Antibody substitutions against a DUF4440 domain-containing protein

The antibody Fv covers a surface made mostly of loops, with parts of helices and a short piece of strand, on a DUF4440 domain-containing protein from Chloroflexota. All structures here are predicted, and every binding outcome is computed from them rather than measured.

Target sequence: MSEANKAVIHRWVKAINEGNADINEELFTPETDFHVPRGTASGREGRREWFLNRLTAFPDIHATIEEQIAAGNKVVSRITFRGTHNGPLGTISPTGKSVEWTIITIDQIENGRILERFGLPDRMNLYRQLGVVTDPTYR

Starting antibody: VH: QVQLQESGPGLVKPSETLSLTCTVSGFSLKGYMDNWIRQPPGKGLEWIGIILKKLLAEYNSAVKSRVTISKDTSKNQFSLKLSSVTAADTAVYYCARSYLDAETNELKYYWGQGTLVTVSS VL: DIQMTQSPSSLSASVGDRVTITCRASQSVSKFVNWYQQKPGKAPKLLIYYASNLASGVPSRFSGSGSGTDFTFTISSLQPEDIATYYCQQVETLRRTFGQGTKLEIK

Modelled complex:
């Protein structure tokens, strides 16, 4: 159970690393709920859009699962992303900078599919590395 | 210096598959994007498609059903296959690689010289 | 696909004239429009990227502006070597789109 649920997240990470956007149809449902600070549209269409936007912004993006904790039908994953900012990121022009940032996800998994995700990306660290914000607590 | 070179047959029979390879030399960086563009004689530029990762490519809607772009990172090559060609596919075909250089903060856009592919019986 | 409507389709001007070419996108593309010059028999050359940035080695008489849906490319003082066809291209989405091109001739 817990190992099968962890494997779902490994498949998602592998698809990011390969650029396989079709994984979103395998792992998410139209009813999947996403809870992130700035909101992505619900369901597999919103997740596919997120996937393509990230790979556009970071064509060489690479994700690494640093640790996972599974309990019941939930998996917590700490994931490090690395990439070079060579495509548009929303309205942010490409900077050419190599960046590294972390996301923590809490995923509710049933029958090999993600039905709910809470995501907490370290956006301050990402945007600071891109030079688009300054962390007021450090400098 | 970065160079891109298209290679492949210059003449293709109708209904067959047009196949081109772009070989890139003098480039060893990551995070680039690879494109194919064509230009029918006397006409404007038409973007064909882009590839970012082995499994991530996007195509012009007009040719999507007939086109495949692939890449071989170990050989620094990317390729175009366009099936079921007609006379309308006669064009100069360009490969291109784009990359934003963080040191100069400049977009680099490297083009091949172009290769004419004629679709004729 | 995002449509890029470029105008005019052709243009004649005298040496020293200010030349303006426009592109309109069918939806917002933020600032992500490039401009290219193509001389007969040659591959296109990038002149302006992300609406307003001058590419390396490009003369300062070339400039660009715009955001959202409306974009302008300008040659401040036309030179004889500027005879070419000029293209805009949106690069906001992976599915790139070229404008139809503007053929520029010298009177």
């Amino acid at each position: 159970m817990s190992e099968a649920n962890k494997a779902v997240i490994h498949r998602w990470v592998k698809a990011i690393n390969e650029g396989n956007a079709d994984i979103n149809e395998e792992l998410f449902t139209p009813e999947t709920d996403f809870h992130v600070p700035r909101g992505t549209a619900s369901g597999r269409e919103g997740r596919r859009e997120w996937f393509l936007n990230r790979l556009t912004a970071f064509p060489d993006i690479h994700a690494t699962i640093e640790e996972q904790i599974a309990a019941g039908n939930k998996v917590v994953s700490r994931i490090t992303f690395r990439g070079t900012h060579n495509g548009p990121l929303g309205t942010i022009s490409p900077t050419g900078k190599s960046v590294e940032w972390t996301i923590i996800t809490i995923d509710q998994i049933e029958n090999g599919r993600i039905l709910e995700r809470f995501g907490l990306p370290d956006r301050m660290n990402l945007y600071r590395q891109l030079g688009v914000v300054t962390d007021p607590t450090y400098r | 210096q970065v160079q891109l070179q298209e290679s492949g047959p210059g003449l293709v029979k109708p209904s067959e598959t047009l196949s081109l390879t772009c070989t890139v030399s003098g480039f060893s960086l990551k995070g680039y994007m690879d494109n194919w563009i064509r230009q029918p004689p006397g006409k404007g530029l038409e973007w064909i498609g882009i590839i970012l990762k082995k499994l991530l490519a996007e195509y012009n809607s007009a040719v999507k059903s007939r086109v495949t772009i692939s890449k071989d990172t170990s050989k620094n090559q990317f390729s175009l296959k366009l099936s079921s060609v007609t006379a309308a596919d006669t064009a100069v075909y360009y490969c291109a690689r784009s990359y934003l250089d963080a040191e100069t903060n400049e977009l680099k856009y490297y083009w091949g010289q172009g290769t004419l592919v004629t679709v004729s019986s | 696909d995002i449509q890029m409507t470029q105008s005019p389709s052709s243009l004649s001007a005298s040496v020293g004239d200010r030349v303006t070419i426009t592109c309109r996108a069918s939806q917002s593309v933020s600032k992500f429009v490039n401009w290219y010059q193509q001389k007969p028999g040659k591959a296109p050359k990038l002149l302006i990227y992300y609406a307003s940035n001058l590419a390396s080695g490009v003369p300062s008489r070339f400039s660009g502006s715009g955001s959202g849906t409306d974009f302008t490319f300008t040659i401040s003082s036309l030179q004889p070597e500027d005879i070419a066809t000029y293209y805009c291209q949106q690069v906001e989405t992976l599915r790139r789109t070229f404008g139809q091109g503007t053929k520029l001739e010298i009177k």

Residues are numbered sequentially along each chain, not by an antibody scheme. Each variant is compared with the parent, the best design so far.

What does heavy M33F do in CDR-H1, where the methionine rests against target Pro59?

Prediction: The variant ranks higher and becomes the parent. Heavy Phe33 keeps the proline contact and also reaches target Asn86 and Gly87. The broad, rigid ring probably helps by bridging two target loops.

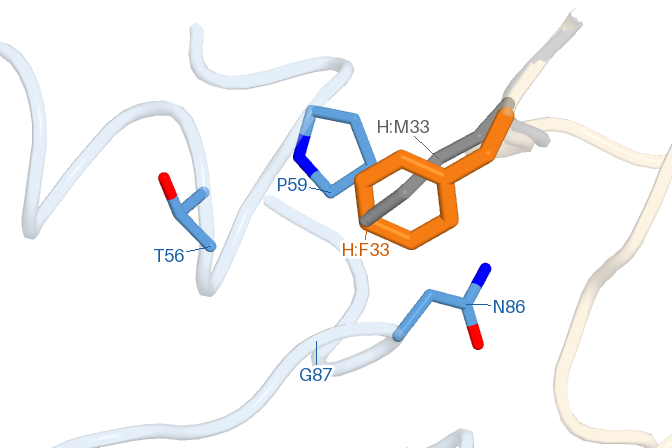
Heavy M33F beside target Thr56, Pro59, Asn86 and Gly87, with the old side chain gray, the new one orange and target residues blue. These views use one predicted model apiece and draw its polar contacts as dashes; some don't hold up in repeat predictions, and the text doesn't count them.

How does light S30Y fare in CDR-L1, where the serine only grazes target Thr91?

Prediction: The rank is about the same, and the parent stays. The tyrosine lies more fully against the threonine, but this contact seems to add little.

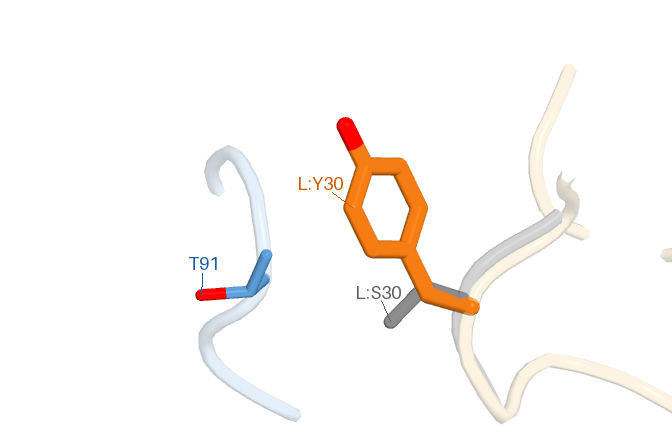
Light S30Y with target Thr91.

Heavy Leu56 in CDR-H2 touches target Gly19 and Leu55. What follows from heavy L56Y?

Prediction: Predicted affinity holds steady, so the leucine remains. The tyrosine keeps both contacts and adds target Ala21 and Leu52. The contacts do not explain why wider coverage brings no gain.

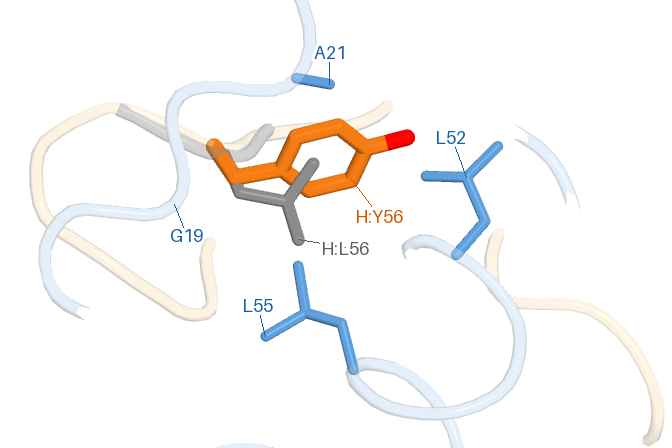
Heavy L56Y with target Gly19, Ala21, Leu52 and Leu55.

Heavy Lys53 in CDR-H2 hydrogen-bonds to the backbone of target Asn17 and Ile61 and lies against target Asn17, Glu18, Gly19 and Leu55. What does heavy K53W do?

Prediction: The variant is predicted to bind worse and is dropped. The tryptophan touches only target Asp60. Heavy Leu55 loses its backbone hydrogen bond and packing with target Glu18, and heavy Leu52 leaves target Pro59. Heavy Lys54 picks up target Asn17 and Asp60, apparently without compensating. A bulky ring probably cannot replace a slender side chain whose amino group donates several hydrogen bonds.

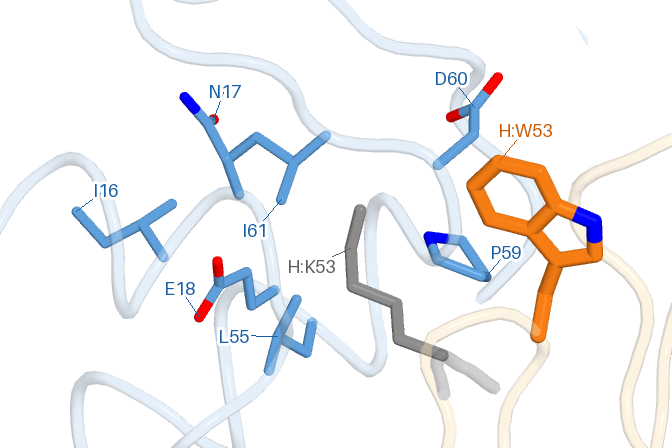
Heavy K53W with target residues including Asn17, Glu18, Asp60 and Ile61.

What happens with heavy Y99F in CDR-H3, where the tyrosine just brushes target Asn86?

Prediction: It ranks level with the parent, which is kept. The phenylalanine makes the same faint contact, suggesting that the hydroxyl contributes little.

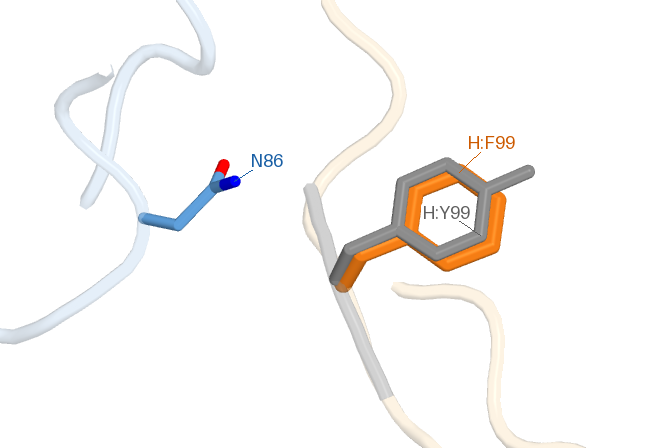
Heavy Y99F with target Asn86.

How does heavy Y99V fare, replacing that same tyrosine beside target Asn86 with a small, branched residue?

Prediction: The rank again hardly moves, and the tyrosine stays. The valine still skims target Asn86, while a backbone hydrogen bond from heavy Leu100 to that residue disappears. Neither the ring nor this bond appears essential.

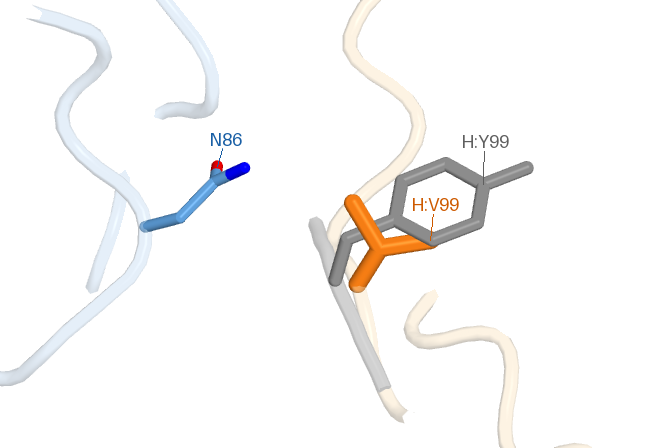
Heavy Y99V with target Asn86.

Heavy Gly31 in CDR-H1 hydrogen-bonds through its backbone to target Asn86. What comes of heavy G31H?

Prediction: Predicted binding is similar, and the parent stands. The histidine trades that bond for packing against target Asp60, Thr84 and Asn86. Elsewhere, heavy Glu58 gains a salt bridge with target Arg48 and heavy Lys53 reaches target Asp60, while heavy Leu100 loses target Gly96. The gains and losses may cancel.

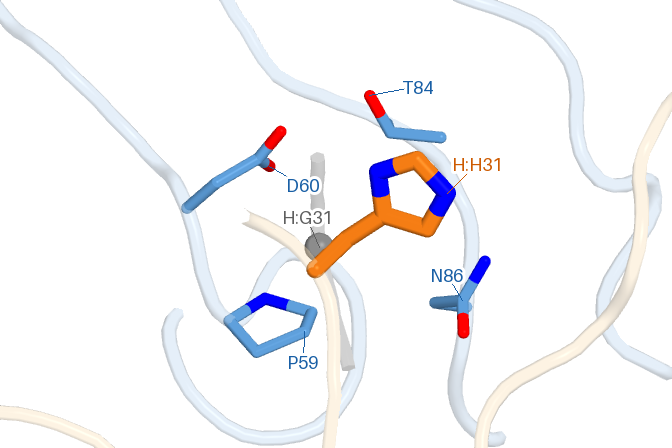
Heavy G31H with target Pro59, Asp60, Thr84 and Asn86.

What is the effect of light E92A in CDR-L3, where the glutamate scarcely reaches target Pro88?

Prediction: The variant ranks alongside the parent and is not adopted. The alanine's contact is equally marginal, so length and charge seem to matter little here.

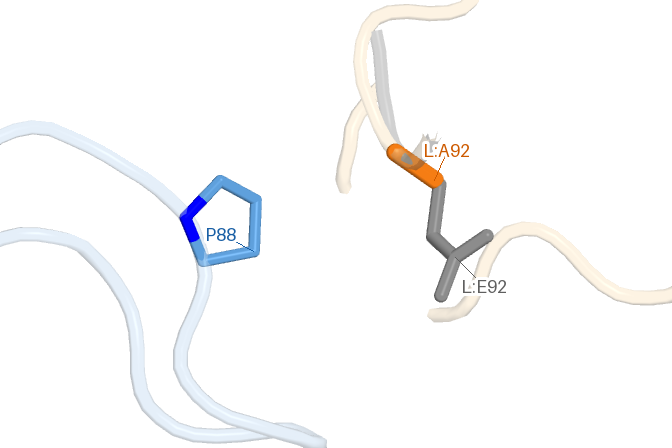
Light E92A with target Pro88.

Heavy Leu100 in CDR-H3 lies along target Pro94, Thr95 and Gly96, and its backbone hydrogen-bonds to target Asn86. What does heavy L100Y do?

Prediction: Predicted affinity rises, and this variant, which also carries heavy M33F, becomes the parent. The tyrosine covers the same stretch, though the backbone bond is gone. A flat ring may fit better over proline and exposed peptide backbone, but the contacts alone do not explain the gain.

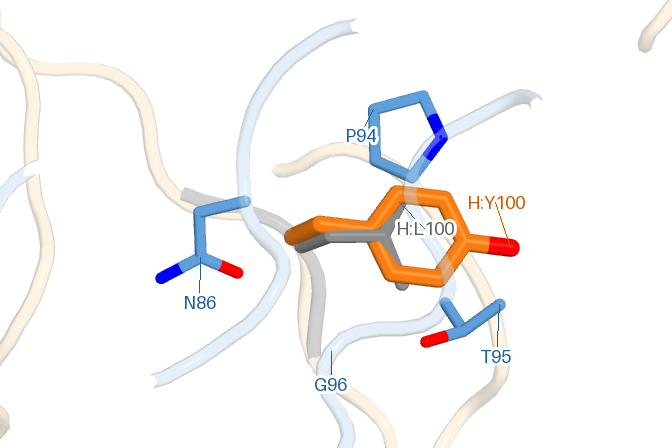
Heavy L100Y with target Asn86, Pro94, Thr95 and Gly96.

How does heavy K30R fare in CDR-H1, where the lysine leans on target Asp60?

Prediction: The rank is essentially unchanged, and the lysine stays. The arginine touches the same aspartate, so these long, positive side chains look interchangeable here.

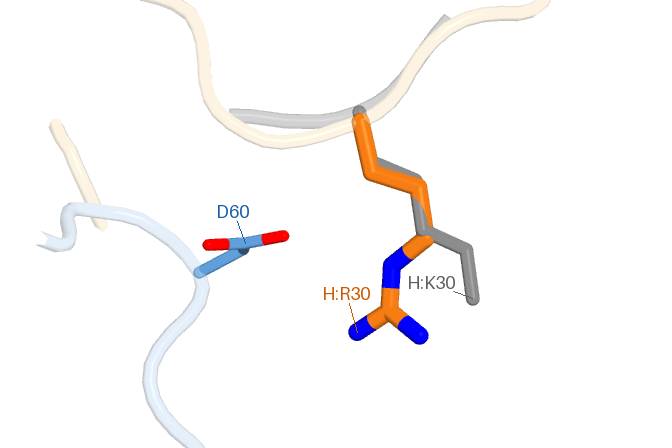
Heavy K30R with target Asp60.

What about heavy T104E in CDR-H3, where the threonine has no lasting contact with the target?

Prediction: It is predicted to bind about as well, and the parent is retained. The glutamate also finds no stable partner, which probably explains why its charge makes little difference.

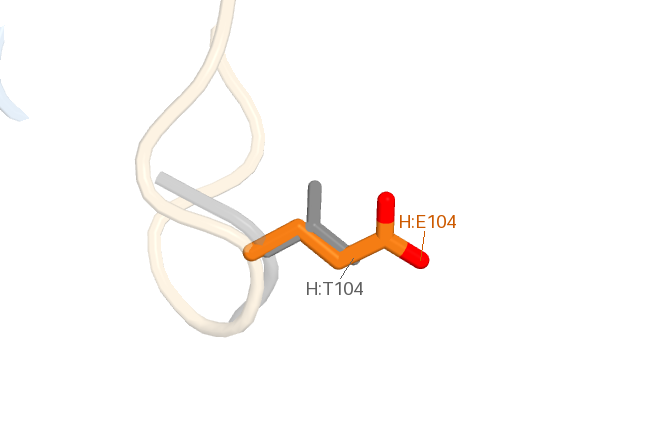
Heavy T104E, with no target residue near enough to draw.

Heavy Ala102 in CDR-H3 sits against target Gly96. What follows from heavy A102H?

Prediction: Predicted affinity stays level, and the alanine is kept. The histidine retains that contact, reaches target Lys97 and hydrogen-bonds to the backbone of target Thr95. The new bond may merely replace one with water.

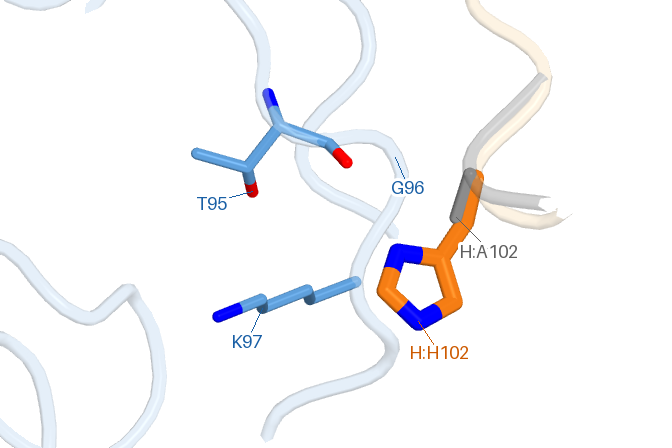
Heavy A102H with target Thr95, Gly96 and Lys97.

What does heavy L52I do in CDR-H2, where the leucine meets target Pro59?

Prediction: The variant ranks about the same and is set aside. The isoleucine keeps the proline and adds target Leu55, while heavy Lys53 gains packing against target Ile61. Either isomer seems to suit this hydrophobic spot.

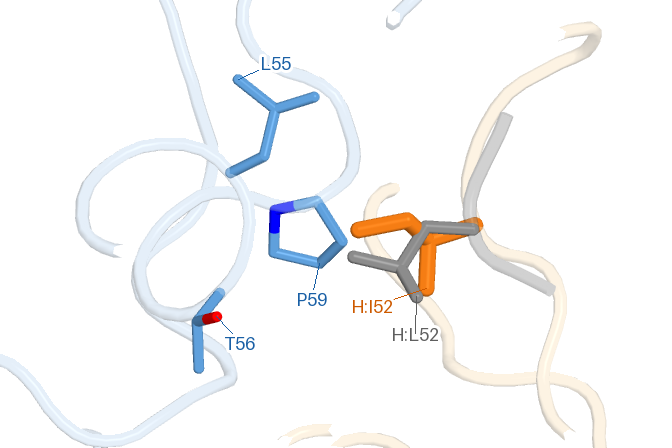
Heavy L52I with target Leu55, Thr56 and Pro59.

How does heavy K53F fare, replacing the lysine that bonds to the backbone of target Asn17 and Ile61 and also touches target Glu18, Gly19 and Leu55?

Prediction: Predicted affinity falls, so the lysine remains. Like the tryptophan, the phenylalanine touches only target Asp60. Heavy Leu55 loses target Glu18 and Asn20, including its backbone bond, although heavy Lys54 bonds to target Asn17 and heavy Leu52 gains target Leu55. Both aromatic variants suggest that heavy Lys53 holds CDR-H2 in place on the target.

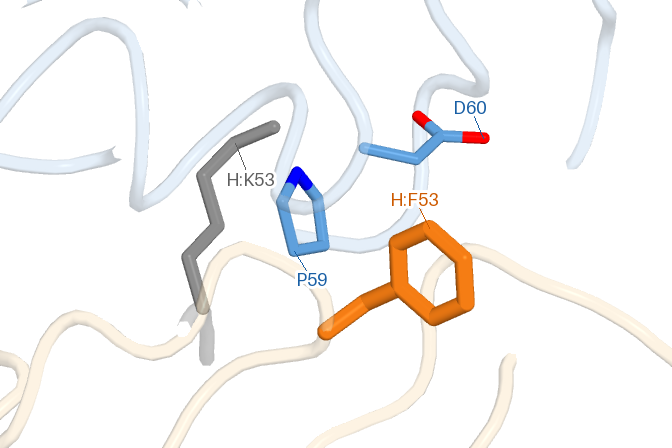
Heavy K53F with target Pro59 and Asp60, the parent superposed on the variant's pose.

What comes of heavy A102Q, at the alanine next to target Gly96?

Prediction: Its rank is comparable, and the parent stays. The glutamine contacts target Gly96 and Lys97. As with histidine, extending along this strand appears to offer little.

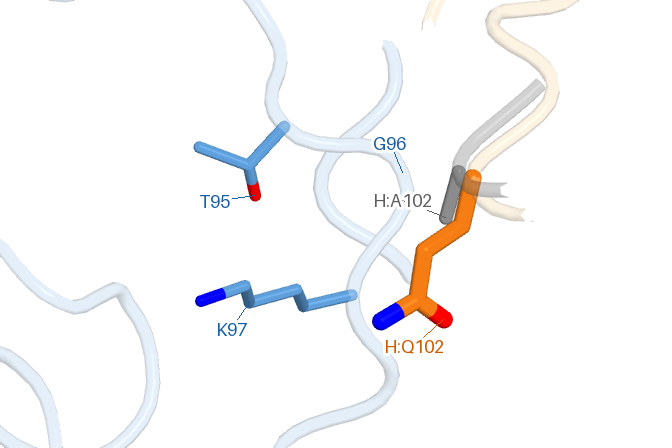
Heavy A102Q with target Thr95, Gly96 and Lys97.

What does light S30H do, at the serine that brushes target Thr91?

Prediction: Predicted binding is much the same, and the serine is kept. The histidine settles against the threonine as the tyrosine does, suggesting that this position tolerates a ring without rewarding it.

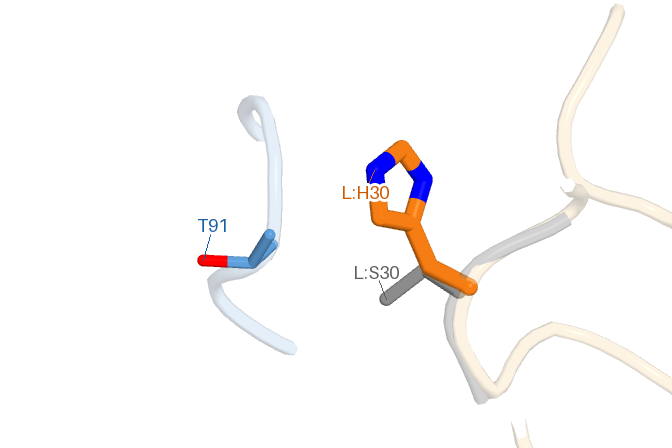
Light S30H with target Thr91.

The best design overall is heavy M33F/L100Y, with the light chain unchanged. It ranks far higher than the starting antibody, and its interface is predicted with moderate confidence.

Final antibody: VH: QVQLQESGPGLVKPSETLSLTCTVSGFSLKGYFDNWIRQPPGKGLEWIGIILKKLLAEYNSAVKSRVTISKDTSKNQFSLKLSSVTAADTAVYYCARSYYDAETNELKYYWGQGTLVTVSS VL: DIQMTQSPSSLSASVGDRVTITCRASQSVSKFVNWYQQKPGKAPKLLIYYASNLASGVPSRFSGSGSGTDFTFTISSLQPEDIATYYCQQVETLRRTFGQGTKLEIK

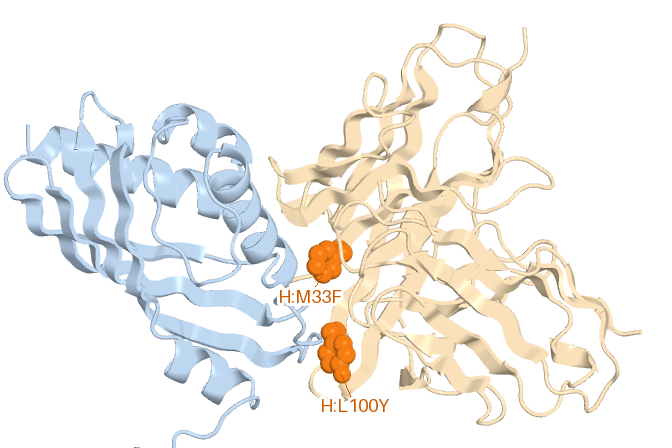
The whole final complex, with the target pale blue, the antibody pale orange and the side chains of heavy M33F/L100Y as orange spheres.

Against this target, the predictions favor aromatic rings over proline- and glycine-containing stretches: heavy Phe33 across target Pro59, Asn86 and Gly87, and heavy Tyr100 along target Pro94 to Gly96. They also favor keeping heavy Lys53 as a slim hydrogen-bond donor to the backbone of target Asn17 and Ile61, with heavy Leu55 paired backbone to backbone with target Glu18.

Around these, heavy position 52 accepts leucine or isoleucine, heavy 56 leucine or tyrosine, and heavy 30 lysine or arginine. Light Phe32 and Tyr50 cover the target loop from Pro88 to Pro94, and light Leu94 meets target Thr56, though no variant tests them.

The predictions argue against bulky aromatics at heavy position 53. They also caution against pursuing contact for its own sake: larger side chains at light 30 and heavy 31, 56 and 102 touch more of the target without raising predicted affinity.